# Shaping an antibody around a RelE toxin

A tryptophan marks this site on the addiction module toxin RelE from Actinopolyspora, projecting from a strand beside a helical face. The binder is an antibody Fv, with residues numbered sequentially along each chain.

Target sequence: MGRYFLRWGDVAEDAYKKLPGTQQRAVDKRMAQLAENPKDGSSYDPTTDRWTTTADSGSIMIVFALHDNTLRITILRLV

Starting antibody: VH: QVQLVQSGAEVKKPGSSVKVSCKASGGSFRRSAIGWVRQAPGQGLEWMGVIAIIYDVTDYPQRFQGRVTITADESTATAYMELRSLRSDDTAVYYCARGLSDLNTPPTFAYWGQGTLVTVSS VL: DIQMTQSPSSLSASVGDRVTITCRASDMIDNDLNWYQHKPGEAPKLLIYSTSKLHTGVPSRFSGSGSGTDFTLTINNLQPEDFATYYCQQDYTNPLSFGGGTKVEIK

All structures and outcomes here are computed, and no affinity is measured. Each variant is compared with the template, the best design up to that point. Residues labelled heavy-chain or light-chain belong to the antibody.

## The CDR3 loops and the target's strands

Light-chain Tyr92 rests against target Thr70 and Arg72, and its backbone hydrogen-bonds to Arg72. What does Y92N do?

Prediction: binding is unchanged, and the template stays. Asparagine only grazes target Phe5, Thr70 and Arg72, and light-chain Asp32 loses its salt bridge to target Arg7. The ring seems dispensable here, though the contacts do not show what offsets these losses.

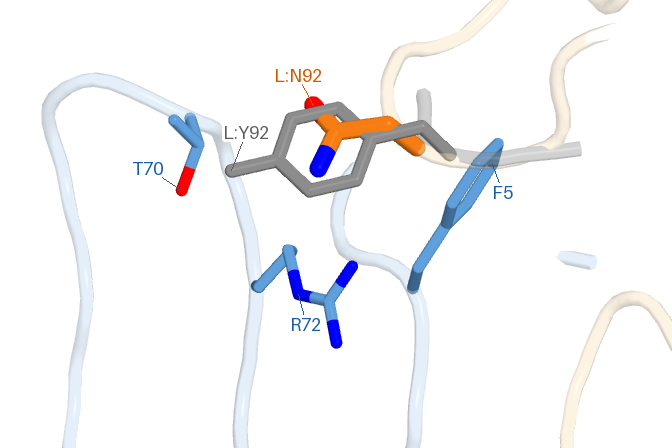
Light-chain Y92N beside target Phe5, Thr70 and Arg72, with the old side chain gray, the new one orange and target residues blue. The close-ups each come from a single predicted structure, whose polar contacts are dashed; a bond that most other predictions lack is treated as absent in the text.

Heavy-chain Asn104 lies against target Arg7 and hydrogen-bonds to the backbone of target Trp8, while the light-chain Asp91 backbone bonds to Arg7. How do heavy-chain N104L and light-chain D91W fare together?

Prediction: the variant ranks far worse, with no reliable placement on the target. Leucine's side chain cannot hydrogen-bond, and tryptophan may crowd Arg7 while removing a nearby negative charge. Either could be responsible.

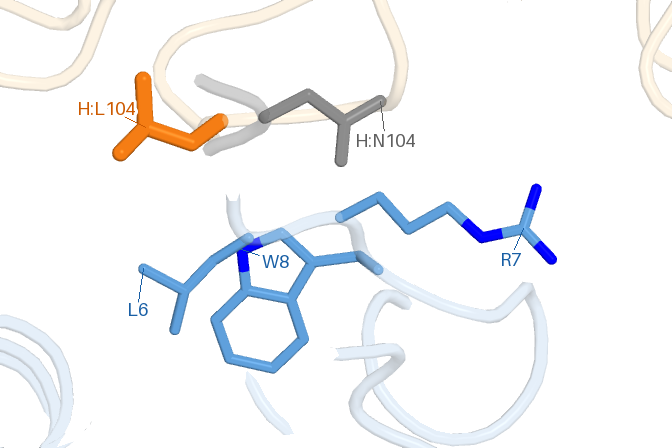
Heavy-chain N104L with target Leu6, Arg7 and Trp8.

Heavy-chain Leu103 nestles against target Trp8 and Tyr16. What if L103S is paired with light-chain Y92I, replacing the ring beside target Thr70 and Arg72?

Prediction: the antibody is less likely to bind, by the model, and its position becomes uncertain. Serine probably covers the aromatic pair poorly, but this variant cannot separate the swaps.

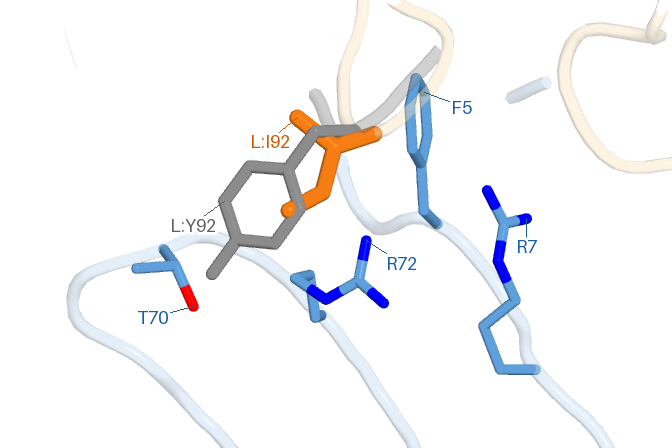
Light-chain Y92I, laid onto the earlier design's pose, with target Phe5, Arg7, Thr70 and Arg72.

Light-chain Leu96 just brushes target Phe5. What happens with the larger ring of L96F?

Prediction: the variant ranks about the same and is not kept. The new ring makes no lasting target contact. The pose shifts, and heavy-chain Pro106 trades packing on target Phe5 for packing on Arg7, whose hydrogen bond it loses. The bulk seems to be accommodated without adding grip.

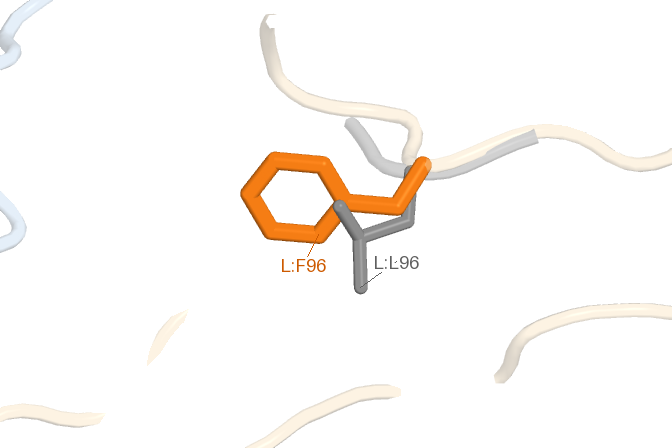
Light-chain L96F, with the old binder laid onto the new pose and no target residue close enough to draw.

## The helical face and the strand opposite

Heavy-chain Arg30 forms a salt bridge with target Asp28, and light-chain Asn94 leans on target Phe5. What follows from heavy-chain R30M with light-chain N94M?

Prediction: binding is essentially unchanged, so the template stands. Light-chain Met94 still meets Phe5, while heavy-chain Met30 has no stable contact. The salt bridge may be worth little, or the other swap may compensate.

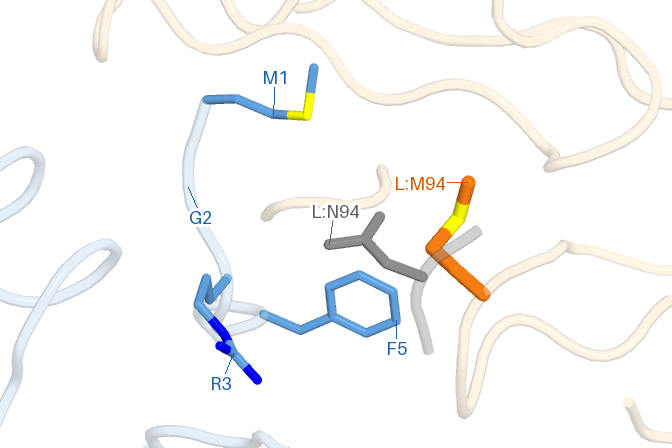
Light-chain N94M near target Met1, Gly2, Arg3 and Phe5.

Heavy-chain Tyr55 fits among target Leu6, Asp28, Met31 and Ala32 and hydrogen-bonds to Trp8. How does Y55L fare with light-chain D91G, at the residue whose backbone bonds to target Arg7?

Prediction: the pair is predicted to impair binding, and no dependable pose emerges. Leucine lacks tyrosine's reach and hydroxyl, while glycine removes a charge and may loosen its loop. Neither effect is isolated.

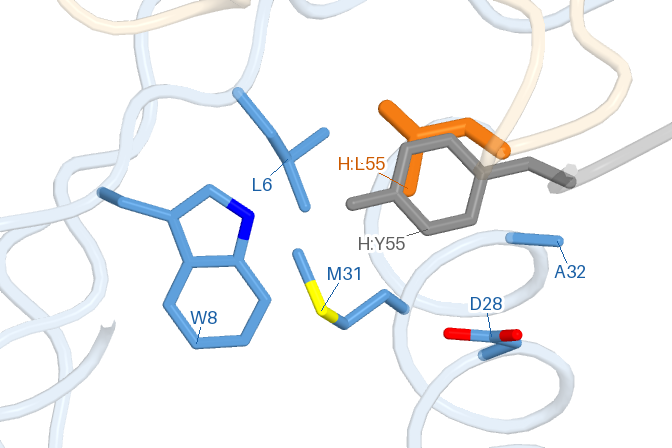
Heavy-chain Y55L among target Leu6, Trp8, Asp28, Met31 and Ala32.

## Around the target's Arg7 and Arg72

Heavy-chain Asn104 touches target Arg7 and bonds to the Trp8 backbone. What does N104D do on its own?

Prediction: affinity increases, and this variant becomes the template. Aspartate keeps both interactions. Heavy-chain Asp59 now touches target Arg3, and light-chain Leu96 settles against target Phe5. A negative charge of the same shape plausibly suits the neighbouring arginine, although no salt bridge appears.

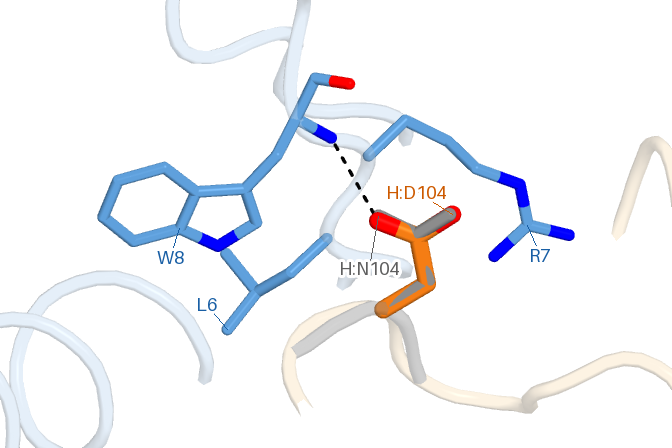
Heavy-chain N104D beside target Leu6, Arg7 and Trp8.

Light-chain Tyr92 still lies along target Thr70 and Arg72. What is the effect of Y92T on this template?

Prediction: the variant ranks worse. Threonine keeps the backbone bond to Arg72 but loses the packing, and heavy-chain contacts rearrange toward target Phe5. Since asparagine is tolerated on the earlier template, ring loss alone is an incomplete explanation. Threonine's branching near the backbone may matter.

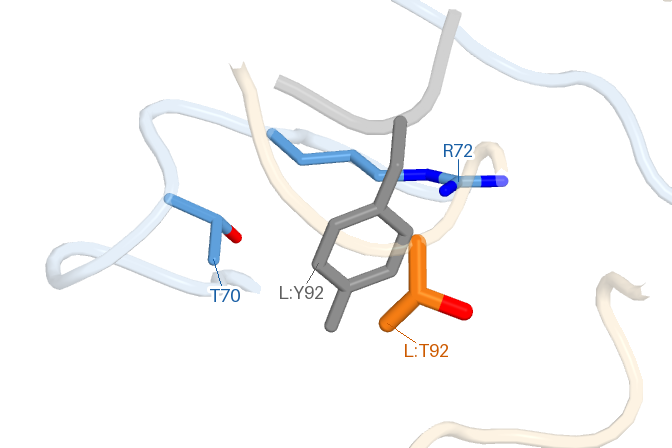
Light-chain Y92T with target Thr70 and Arg72.

Heavy-chain Thr105 bonds to the target Leu6 backbone through both its own backbone and its hydroxyl, and its backbone also bonds to target Arg7. What comes of T105V with light-chain N94E, next to target Phe5?

Prediction: binding is reduced. Valine keeps its backbone bonds and touches Leu6, but the hydroxyl bond is gone. Glutamate still meets Phe5. The cost could come from an unsatisfied backbone group or from a charge against an aromatic ring.

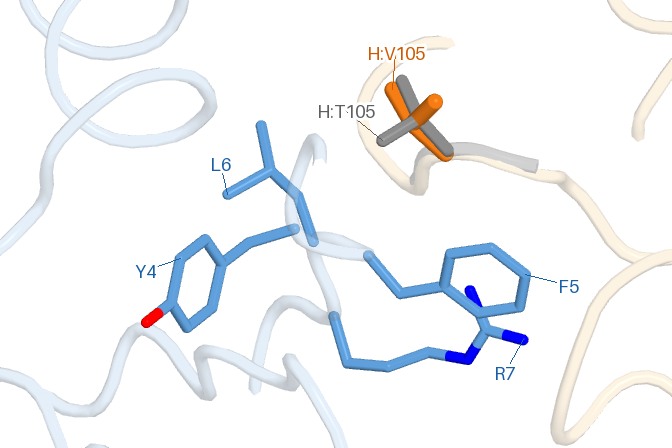
Heavy-chain T105V along target Tyr4, Phe5, Leu6 and Arg7.

## The aromatic patches and their edges

In this template, heavy-chain Leu103 contacts target Trp8, Glu13 and Tyr16, with a backbone bond to Trp8. What does L103T do?

Prediction: the antibody is far less likely to bind, by the model, which cannot place it with confidence. This lone swap suggests that a shorter, more polar side chain cannot fill the space between the rings.

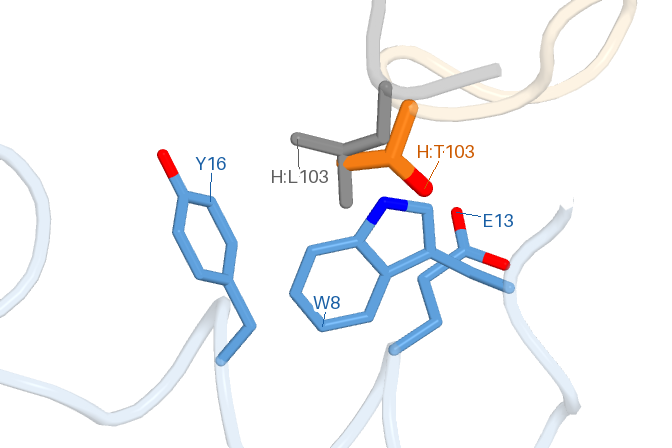
Heavy-chain L103T beside target Trp8, Glu13 and Tyr16.

Light-chain Leu96 now rests on target Phe5. How does L96R compare?

Prediction: affinity decreases. The arginine gives up that packing and sits close to target Arg7. Heavy-chain Asp104 gains a salt bridge to Arg7, but heavy-chain Tyr55 loses its bond to target Trp8. Neutral phenylalanine is tolerated here earlier, so charge repulsion is a likely cause.

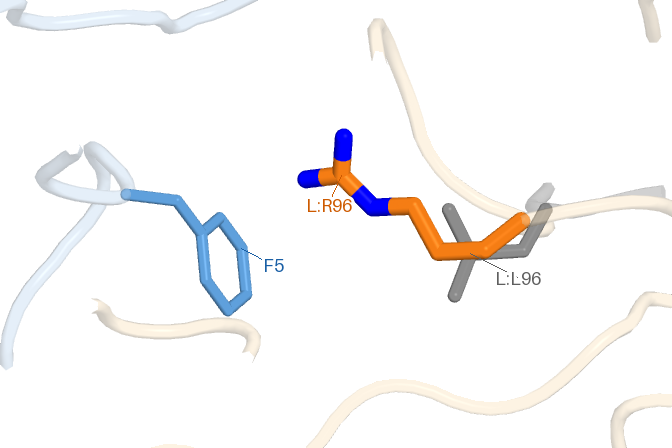
Light-chain L96R near target Phe5, with the old binder laid onto the new pose.

Heavy-chain Ile54 touches target Asp28, and light-chain Thr93 hydrogen-bonds to the target Thr70 backbone. What about heavy-chain I54L with light-chain T93R?

Prediction: the variant ranks worse. Leucine still touches Asp28, while arginine lies against Thr70 without the hydrogen bond. That lost bond, or extra positive charge near target Arg72, may be responsible, though leucine's different shape could also contribute.

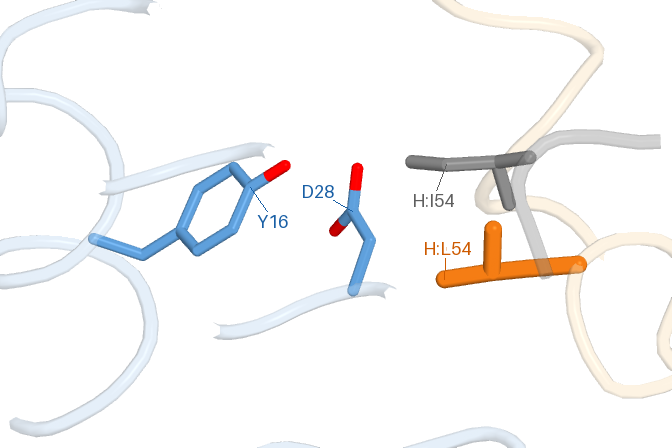
Heavy-chain I54L with target Tyr16 and Asp28.

Light-chain Asp30 has no persistent target contact, and light-chain Asn94 sits against target Phe5. How do D30E and N94P fare together?

Prediction: binding is greatly improved, and both swaps enter the template. Glutamate stays clear of the target, and proline keeps the Phe5 contact. Heavy-chain Ser101 gains a hydrogen bond to target Glu13, while heavy-chain Tyr55 loses its bond to target Trp8. These contacts hardly explain so large a gain. Proline may stiffen the loop and offer Phe5 a nonpolar surface, but neither swap is tested alone.

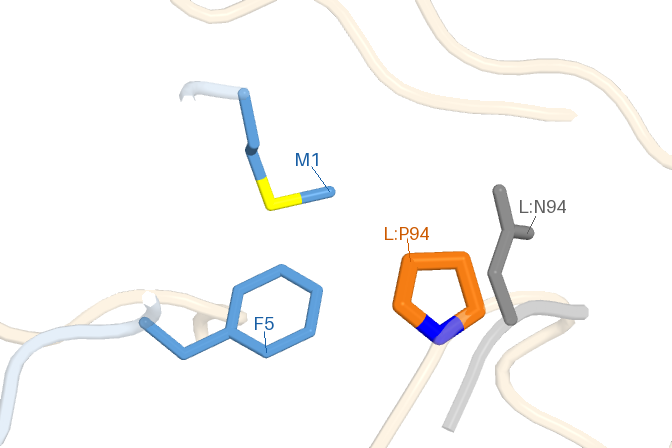
Light-chain N94P beside target Met1 and Phe5, with the old binder laid onto the new pose.

Heavy-chain Leu103 remains against target Trp8, Glu13 and Tyr16. What does L103S do by itself on this template?

Prediction: the variant ranks far worse and has no well-defined pose. As with threonine, a small hydroxyl-bearing side chain probably leaves the aromatic patch uncovered.

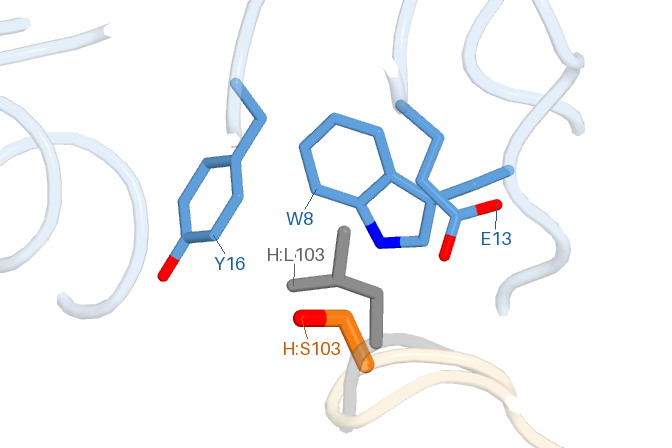
Heavy-chain L103S with target Trp8, Glu13 and Tyr16.

## The heavy-chain loops

Heavy-chain Ile54 touches target Asp28, while heavy-chain Asp104 lies against target Arg7 and bonds to the Trp8 backbone. What results from I54V with D104N?

Prediction: the pair is predicted to improve binding and is carried forward. Valine retains the Asp28 contact, and asparagine keeps the Trp8 bond without packing on Arg7. Heavy-chain Arg30 now leans on target Arg25 despite their like charges, and heavy-chain Arg31 trades a hydrogen bond to target Tyr16 for packing. The smaller valine may let the loops settle differently. Because aspartate outranks asparagine earlier, the reversal cannot be assumed to help by itself.

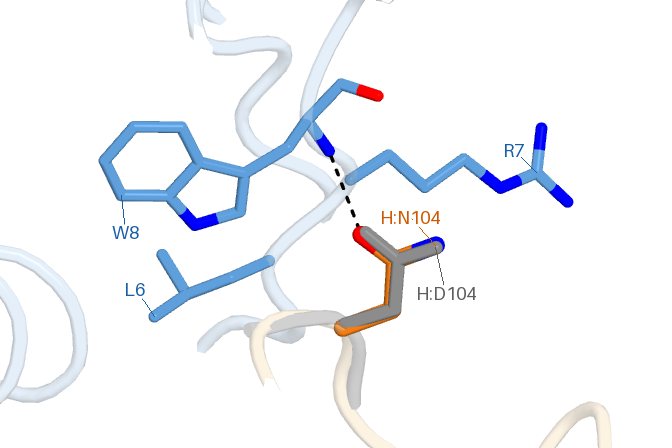
Heavy-chain D104N beside target Leu6, Arg7 and Trp8.

Heavy-chain Val57 touches target Met1, and heavy-chain Thr58 pairs with it backbone to backbone. What do V57I and T58P do?

Prediction: affinity stays about level, and the template is retained. Isoleucine meets target Arg3 instead, and proline, which has no backbone hydrogen to donate, loses contact. Heavy-chain Asp59 and Thr105 also release Met1, suggesting that this chain end contributes little or is easily replaced.

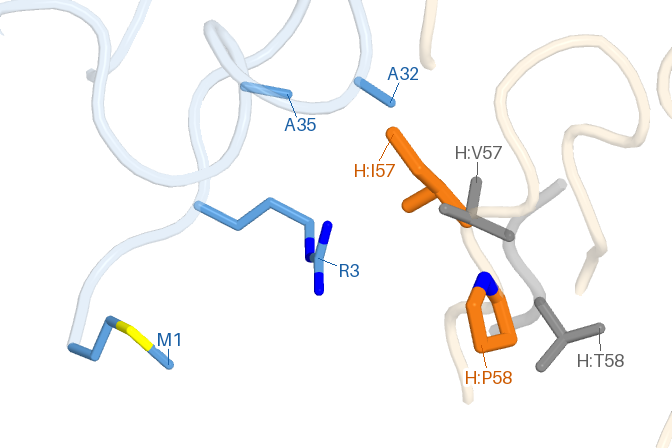
Heavy-chain V57I and T58P near target Met1, Arg3, Ala32 and Ala35.

Heavy-chain Arg30 now bonds to target Gln24, leans on Arg25 and forms a salt bridge with Asp28. Heavy-chain Leu103 covers target Trp8, Glu13 and Tyr16. How does R30L with L103N compare?

Prediction: binding is sharply reduced. Leu30 has no steady hold on the target. Asn103 still touches both rings but loses the Glu13 contact and the backbone bond to Trp8. A polar replacement again seems ill suited to this patch, though losing Arg30 may share the cost.

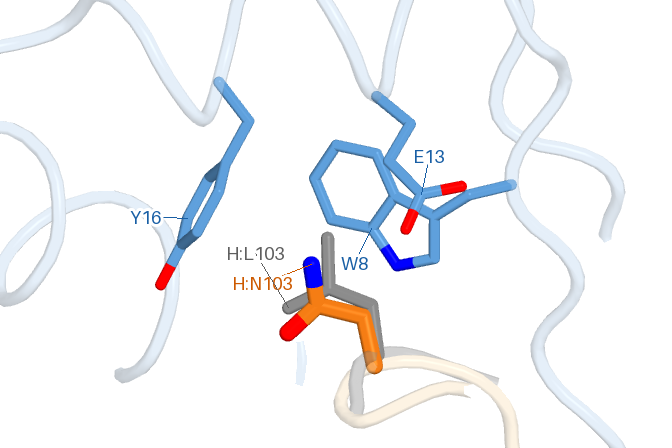
Heavy-chain L103N with target Trp8, Glu13 and Tyr16.

## The whole interface

The best design carries heavy-chain I54V with light-chain D30E and N94P, and heavy-chain position 104 is asparagine again. It ranks far better than the start, and its modelled interface is confident.

Final antibody: VH: QVQLVQSGAEVKKPGSSVKVSCKASGGSFRRSAIGWVRQAPGQGLEWMGVIAIVYDVTDYPQRFQGRVTITADESTATAYMELRSLRSDDTAVYYCARGLSDLNTPPTFAYWGQGTLVTVSS VL: DIQMTQSPSSLSASVGDRVTITCRASDMIENDLNWYQHKPGEAPKLLIYSTSKLHTGVPSRFSGSGSGTDFTLTINNLQPEDFATYYCQQDYTPPLSFGGGTKVEIK

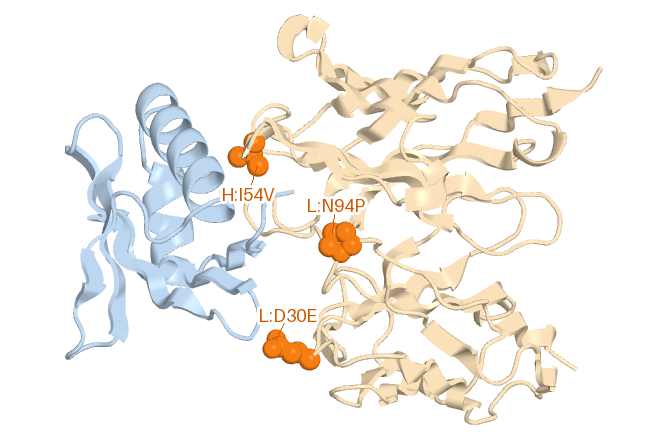
The final complex, with the target pale blue, the binder pale orange and side chains that differ from the start as orange spheres.

The predictions most clearly favor leucine at heavy-chain 103, against target Trp8 and Tyr16. Beside it, they favor hydrogen bonds to the target's strand, from asparagine or aspartate at heavy-chain 104 and threonine at 105. Heavy-chain Tyr55 spans the strand and helix and looks worth keeping, although it is never changed alone.

Light-chain Pro94 against target Phe5 and heavy-chain Val54 against target Asp28 are favored together with their partner swaps. Light-chain Asp32 and Tyr92 meet target Arg7 and Arg72 respectively, while the contacts with target Met1 appear negotiable.

The predictions argue against small or polar residues at heavy-chain 103, threonine at light-chain 92, and added positive charge near the target's arginines, most clearly at light-chain 96.